Substitutions in a nanobody against a bacterial NIPSNAP family protein

The target is a bacterial NIPSNAP family protein, possibly just one domain of it. The nanobody sits on a site made mostly of loops, where aromatic side chains lie among charged ones.

Target sequence: MPVTCFIRYEIDPFQIDAFRDYAEHWGRIIPRCGGHLVGYFLPHEGSNFEAWGLVAFDSLAAYEAYRARLRTDPEGRANFERAQRQRFILREERRFTVAVPGTFDKPAEPADAGRAAPPAEGAAP

Starting nanobody: QLQLVESGGGLVQAGGSMRLSCAASRNIPLDLMGWHRQAPGKQRELVAKIYLGTPNYADSVKGRFTISRDNTKNTVYLQMNSLKVEDTAVYYCAAAVKRLNEVYWGQGTQVTVSS

Computed backbone of the complex, before any changes:
């Protein structure tokens, strides 16, 4: 069952440029680890704290395989360690969702009722 | 309009201590409070911040500076110990309001550390 991971970031509004660099690194790393990066979204109007990252997967099994590759990716580890050191991410929450067929710009597998549980991971998307 | 008012700066000898204070002019919820500094000819840099009770420090001040906050008065403090000449800078209070899309800077207070 296809899933989309919605990552809500609370970022330090005085360090938005650091978060932009972080997101740009993930733009290269996520696809090569098997994630479909829908996008990273910076604040423009509204709260300057709030940013989003959206990553889609064909299944939760594909997500787990992606995480395994991510954990051994040297650039992924470096990007994560930089964020831990510079502390520009104040809080991070994840939700796994199921796209409604016909409304997602990426073709989705037939949907099953997914349960969103907050991921506990400090790892990057 | 919210104003941040810094106090406590001045001249201090190397090895000494100083405490900076920053008070908000209105009692509104401030989610992030902190201190940045700018030395002559350098870019403004983060010194310390506090968010949801969790402090964070720049590597250059870790172990010497302590940030604290009085939530009842929207006041943030920076206790600076073991001061060095390279700590000489204008120190700016910074605050941000998550729900109102508002960020604020104080006008700055000079800290001068003499050898």
């Amino acid at each position: 069952m296809p899933v989309t991971c919605f990552i809500r970031y609370e970022i330090d509004p005085f360090q938005i440029d650091a978060f932009r660099d972080y997101a740009e690194h993930w733009g290269r790393i996520i696809p090569r680890c098997g994630g479909h990066l829908v996008g990273y979204f910076l604040p423009h109007e509204g709260s300057n704290f709030e940013a989003w990252g959206l990553v889609a997967f064909d299944s939760l099994a594909a997500y787990e395989a992606y995480r395994a590759r991510l954990r051994t990716d040297p650039e992924g580890r470096a990007n994560f360690e930089r964020a831990q050191r510079q502390r520009f991410i104040l809080r991070e929450e994840r939700r796994f969702t199921v796209a409604v067929p016909g409304t997602f710009d990426k073709p989705a597998e037939p949907a099953d009722a997914g349960r969103a549980a907050p991921p506990a991971e400090g790892a990057a998307p | 309009q919210l104003q941040l008012v810094e106090s406590g700066g001045g001249l201090v000898q190397a090895g000494g201590s100083m405490r900076l204070s920053c008070a908000a002019s209105r009692n509104i919820p401030l989610d992030l409070m902190g201190w940045h500094r700018q030395a002559p000819g350098k870019q403004r840099e983060l010194v310390a911040k506090i968010y949801l009770g969790t402090p964070n420090y720049a590597d250059s001040v870790k172990g010497r500076f302590t940030i604290s906050r009085d939530n009842t008065k929207n006041t943030v403090y920076l206790q600076m110990n073991s001061l060095k000449v390279e700590d000489t800078a204008v120190y700016y209070c910074a605050a941000a309001v998550k729900r109102l899309n508002e960020v604020y800077w104080g006008q700055g207070t000079q800290v001068t550390v003499s050898s």

Every structure and outcome here is computed, and none has been measured. Residues are numbered sequentially along each chain, without an antibody numbering scheme.

In the starting model, the binder's CDR1 and CDR3 cover target P13, F14 and F49, and CDR3 also reaches target E10 and the G46 to N48 loop. CDR2 faces target E10, D12, Q15, R87 and L90. Each variant is built on the incumbent, the best design so far, which is initially the starting nanobody.

Variant 1. Scoring A95I/K98Y suggests far poorer predicted binding. In the incumbent, CDR3 residue K98 forms a salt bridge with target E10 and lies against target F49, while binder A95 only grazes target F14. The variant cannot be placed reliably. Losing the charge pair is a plausible cause, though added bulk at either position could contribute. Both substitutions are dropped.

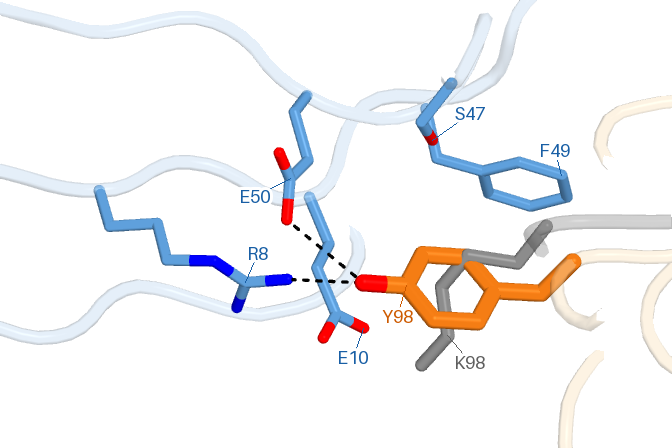
K98Y near target E10, S47 and F49, with the old side chain in gray, the new one in orange and target residues in blue. Throughout, dashed lines are the polar contacts of just the one model drawn; only those that persist from model to model count as bonds in the text.

Variant 2. Set against the incumbent, T54D is predicted to bind about equally well. Neither threonine nor aspartate at this CDR2 position keeps a consistent contact with the target, which may be why the added charge matters so little here. The starting design stays.

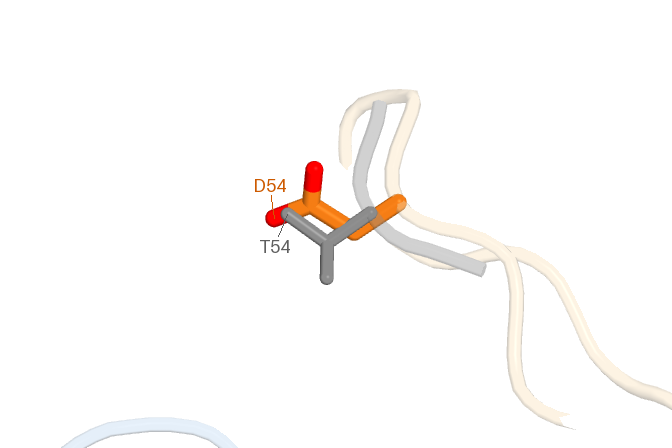
T54D, with no target residue close enough to be drawn.

Variant 3. When L32Y/K98G is applied, binding is expected to weaken greatly. CDR1 residue L32 rests on target P13, F14 and F49, where a tyrosine may be too large. Glycine at binder position 98 removes the side chain that pairs with target E10 and could loosen CDR3. No dependable pose emerges to help separate these effects, and the pair is discarded.

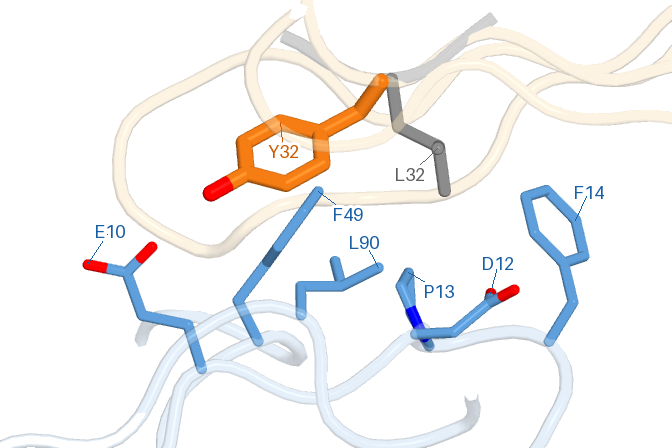
L32Y laid onto the earlier design's pose, among target residues including P13, F14 and F49.

Variant 4. With T54D/E102K, the binder is predicted to bind more readily. Neither position held a steady contact before. Now binder D54 forms a salt bridge with target R87, and K102 in CDR3 brushes target N48 and F49. The binder's P55 backbone gains a hydrogen bond to target R87 and its N56 gains one to the target's R85 backbone, while its Y51 loses one to target E10. Since T54D alone changes little, E102K appears necessary for the gain, by itself or together with D54. This becomes the incumbent.

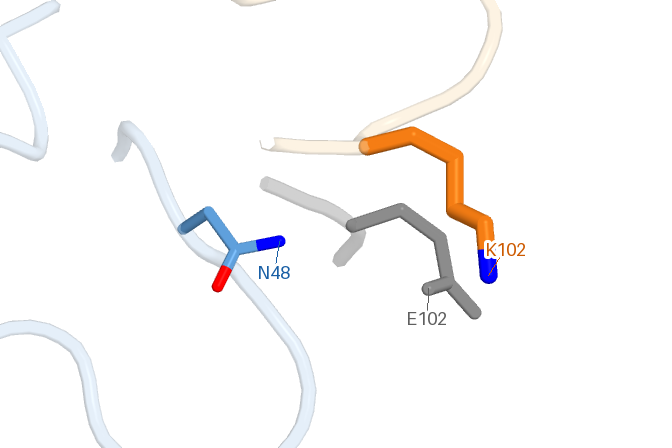
E102K beside target N48.

Variant 5. Modelling P55Y/A96W suggests much poorer binding. In the incumbent, the backbone of CDR2 residue P55 bonds to target R87, and CDR3 residue A96 sits against target F49. The variant has no trustworthy pose. Tryptophan may overfill a space suited to a methyl group, or losing proline may reshape CDR2. Neither is kept.

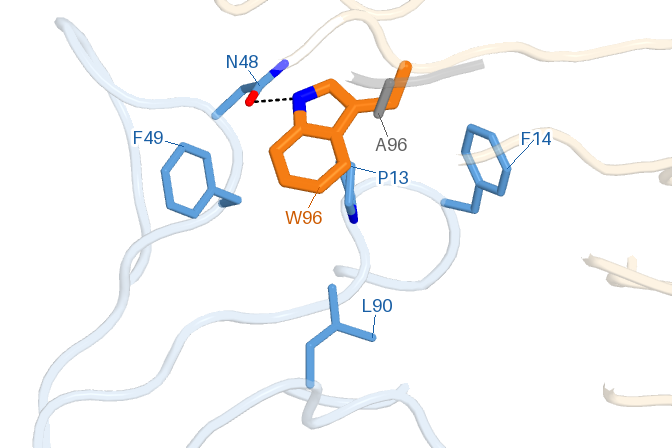
A96W with target P13, F14, N48, F49 and L90.

Variant 6. Compared with the incumbent, K49E/N56D has inferior predicted binding. Binder K49 forms a salt bridge with target D12 and hydrogen bonds to target Q15 and the R87 backbone, while binder N56 contacts target R85 and R87. With both CDR2 positions acidic, the nanobody adopts a different pose in which both pair with target K106. Repulsion from target D12 plausibly disfavors the original arrangement. The incumbent stands.

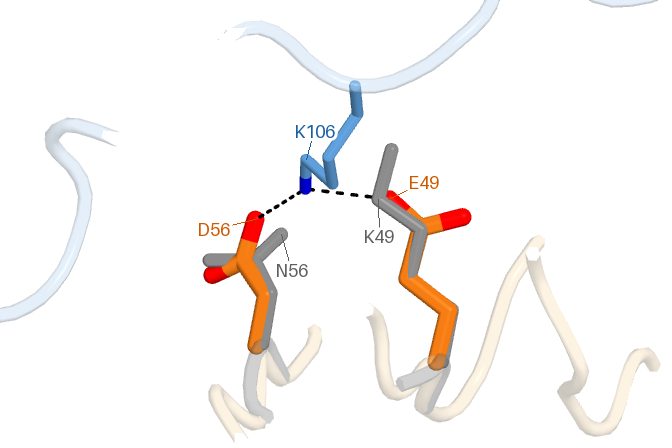
K49E/N56D near target K106, with the old binder laid onto the new pose.

Variant 7. Once K98F/V103I is introduced, the modelled interaction weakens. In CDR3, F98 still lies on target F49 and makes a backbone hydrogen bond to target S47, but the salt bridge to target E10 is gone. Binder I103 keeps target P13 and F14 but loses N48. Elsewhere, binder L32 and K49 gain packing while CDR2 loses hydrogen bonds to target Q15, R85 and R87. The new packing apparently cannot repay the polar losses, and the pair is dropped.

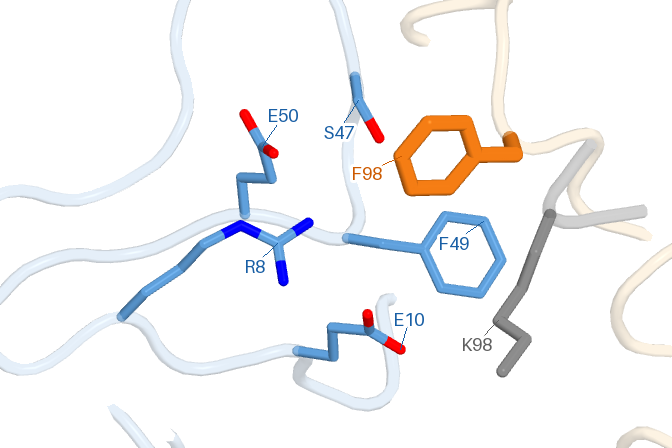
K98F with target R8, E10, S47, F49 and E50.

Variant 8. Carrying R99D, the binder is predicted to bind far less readily. CDR3 residue R99 has no lasting target contact, yet the variant cannot be docked with confidence, so contacts do not explain the result. The charge reversal might disturb the loop or be unfavorable near the target's acidic residues. R99 stays.

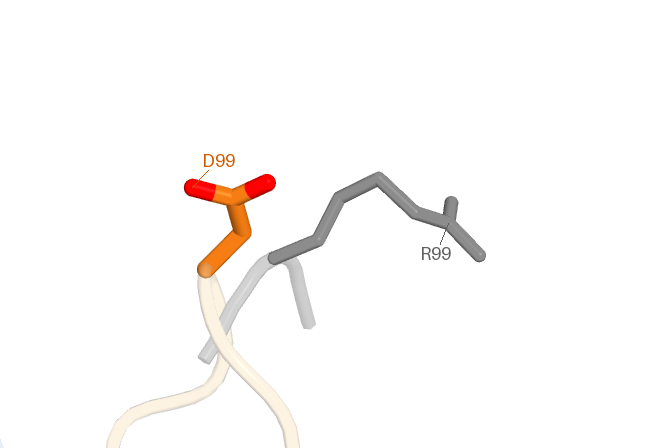
R99D laid onto the earlier design's pose, with no target residue near enough to be drawn.

Variant 9. Evaluating K98H/N101D points to poorer predicted binding. In CDR3, H98 offers target E10 a hydrogen bond in place of a salt bridge. Binder N101 bonds to the backbone of target G46 and N48, whereas D101 only rests on G46 and brings a negative charge close to target E45. Packing and CDR2 hydrogen bonds elsewhere shift as in variant 7. Either substitution could be costly, and neither is carried forward.

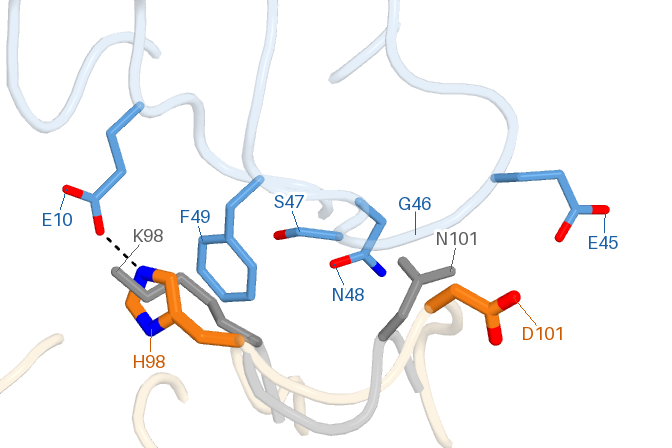
K98H/N101D near target E10, E45, G46 and N48, with the old binder laid onto the new pose.

Variant 10. Set against the incumbent, D54Q/V103L shows superior computed binding. Binder Q54 gives up the salt bridge and only skims target R87, while L103 in CDR3 covers target P13, F14 and N48 as valine does. The longer leucine may fit this largely nonpolar patch more snugly, but the contacts do not settle which substitution helps. The incumbent now carries Q54, K102 and L103.

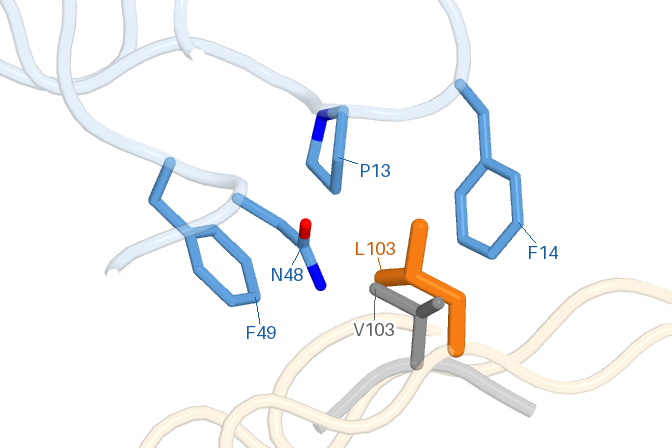
V103L with target P13, F14, N48 and F49.

Variant 11. When A95R/K98T is applied, predicted binding falls sharply. Binder R95 only grazes target F14, as alanine does, and binder T98 keeps target F49 but loses the salt bridge to target E10. New packing of binder L32 on target D12 and binder N101 on target F49 does not appear to compensate. A positive charge elsewhere in CDR3 seems no replacement for K98, and the variant is set aside.

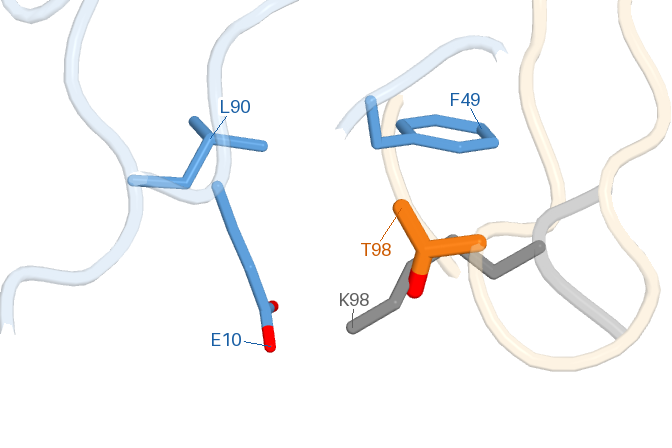
K98T with target E10, F49 and L90.

Variant 12. With K98F/L103V, the binder is expected to bind less readily. Its F98 spreads over target P13, F49 and L90 but cannot pair with target E10. Its shorter V103 no longer reaches target N48, and its N101 loses a hydrogen bond to that residue. Extra aromatic contact again seems a poor trade, although the leucine's removal may share the blame. The incumbent is unchanged.

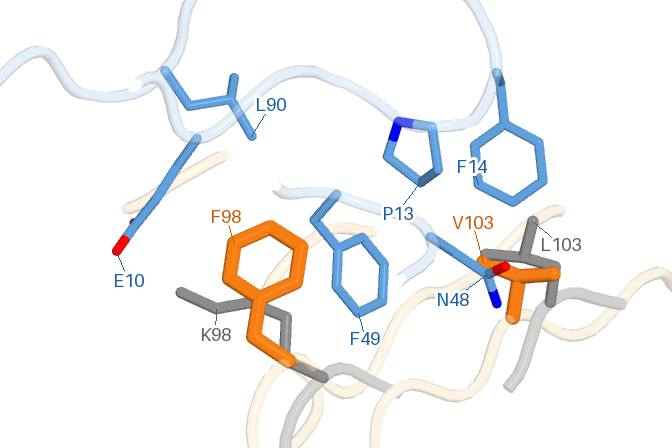
K98F/L103V with target E10, P13, F14, N48, F49 and L90.

Variant 13. Scoring Y51F/Y104K suggests far weaker binding in the model. CDR2 residue Y51 leans on target L90, and CDR3 residue Y104 makes only glancing contact with target F14. The variant has no reliable placement, which these modest contacts do not readily explain. The hydroxyl of binder Y51 or the ring of binder Y104 may help hold the loops in shape. Both tyrosines stay.

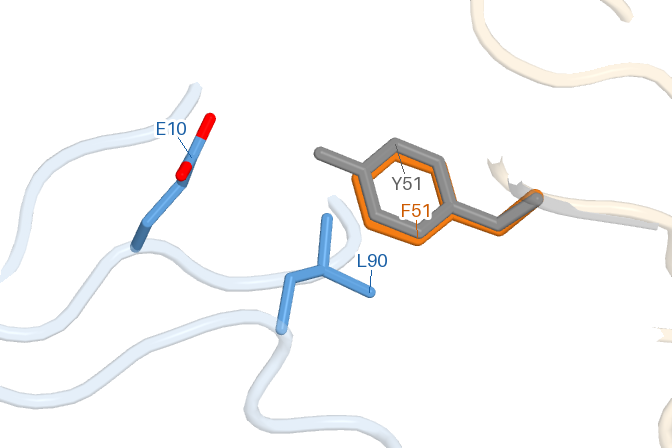
Y51F laid onto the earlier design's pose, near target E10 and L90.

Variant 14. Next to the incumbent, A95S/L103R is inferior in predicted binding. Binder S95, like alanine, hardly meets target F14. Binder R103 still covers target P13 and F14 and adds a hydrogen bond to the P13 backbone, but leaves target N48. The binder's Y51 regains its bond to target E10, while its N101 loses bonds to target N48 and its N56 to target R85. A long, charged side chain may suit this patch less well than leucine. Neither substitution is kept.

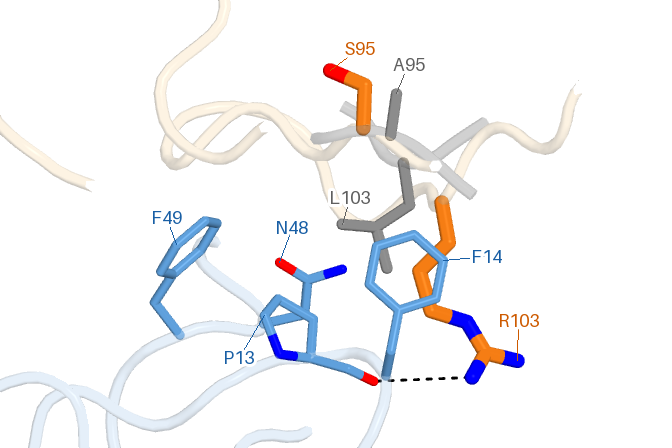
A95S/L103R with target P13, F14, N48 and F49.

Variant 15. Once L32E/A94T is made, binding is predicted to weaken greatly. L32 in CDR1 and A94 in CDR3 both press against target F14, and the variant finds no convincing pose. Burying a carboxylate beside that ring and near target D12 is probably costly, and threonine may crowd the ring. The pair is discarded.

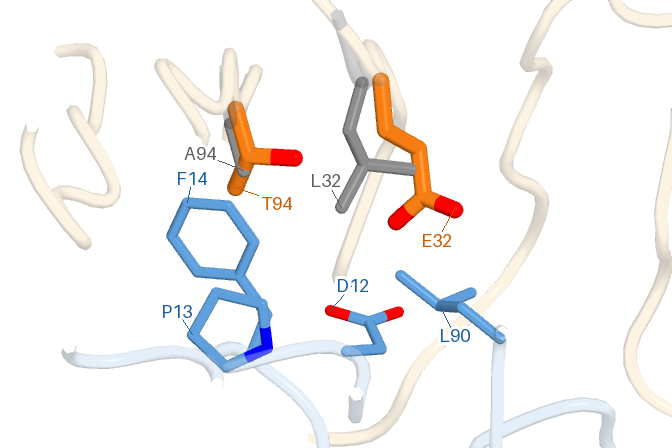
L32E/A94T laid onto the earlier design's pose, with target D12, P13, F14 and L90.

Variant 16. Carrying V97N, the binder is predicted to engage the target more readily. Valine and asparagine at this CDR3 position both just brush target F49, so direct contacts do not account for the gain. A polar side chain may better suit the loop's shape or its exposure to solvent. N97 joins the incumbent.

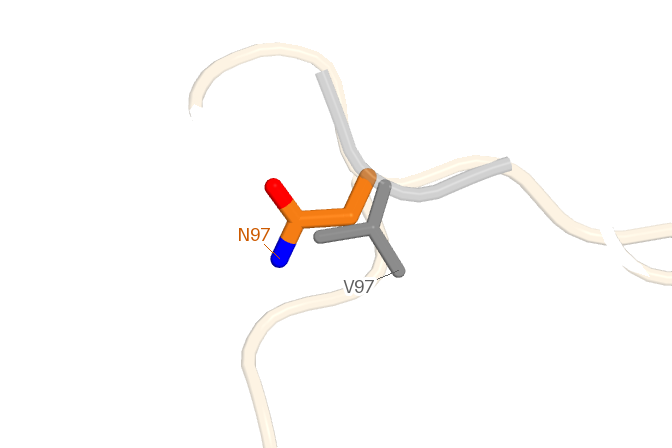
V97N, with no target residue close enough to be drawn.

Variant 17. Modelling K98L suggests poorer binding. Leucine keeps target F49 and adds target P13, but the salt bridge to target E10 disappears and binder A96 comes away from target F49. As a lone substitution, this is the clearest sign that nonpolar contact does not replace what lysine supplies here, most likely its charge. K98 stays.

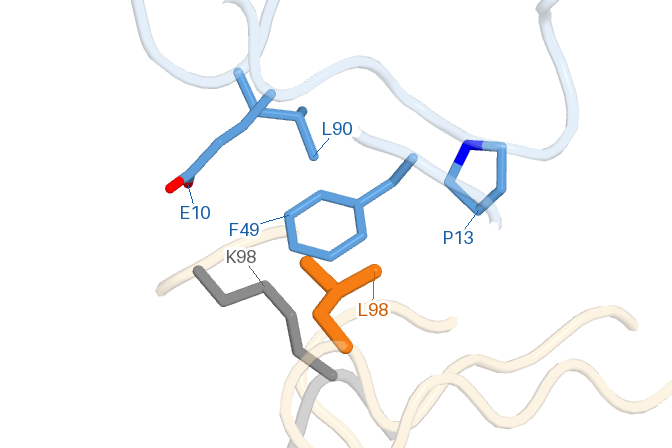
K98L with target E10, P13, F49 and L90.

The best design overall is variant 16, which differs from the start by T54Q/V97N/E102K/V103L. Its predicted binding is far better than the starting nanobody's, and its interface is modelled with moderate confidence.

Final nanobody: QLQLVESGGGLVQAGGSMRLSCAASRNIPLDLMGWHRQAPGKQRELVAKIYLGQPNYADSVKGRFTISRDNTKNTVYLQMNSLKVEDTAVYYCAAANKRLNKLYWGQGTQVTVSS

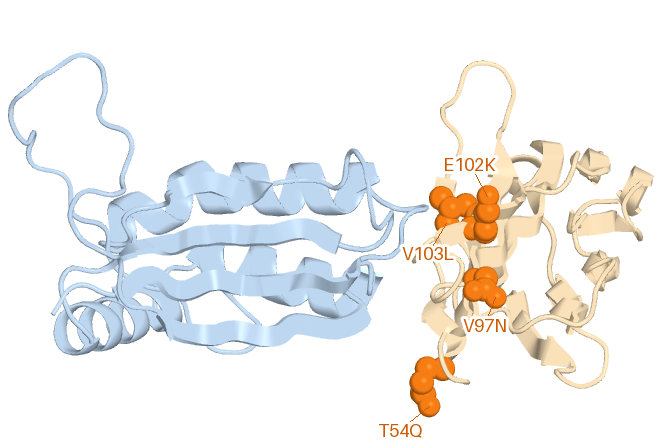
The whole final complex, with the target in pale blue, the binder in pale orange and the side chains that differ from the start as orange spheres.

The predictions favor a binder that surrounds target F14 and F49 with mostly nonpolar side chains. Binder L32, A94, A96 and L103 do this, helped by framework H36 and W105. Leucine at 32 and 103 and alanine at 94 and 96 appear in the best design, although the alternatives were only tested in pairs.

Around that patch, the predictions favor matched charges and hydrogen bonds. Binder K98 pairs with target E10, binder K49 with target D12, and framework D59 with target R85. The binder's N101 bonds to the target backbone at G46 and N48, its N56 does so at R85, and its Y51 covers target L90. Binder N97, R99 and K102 also appear to matter despite little or no direct contact.

The main thing to avoid is replacing binder K98, since every variant that does so is predicted to bind worse. The predictions also disfavor aspartate at binder position 99 and, with the caution due to paired substitutions, acidic side chains at 32, 49, 56 or 101 and added bulk at 32 or 94 to 96.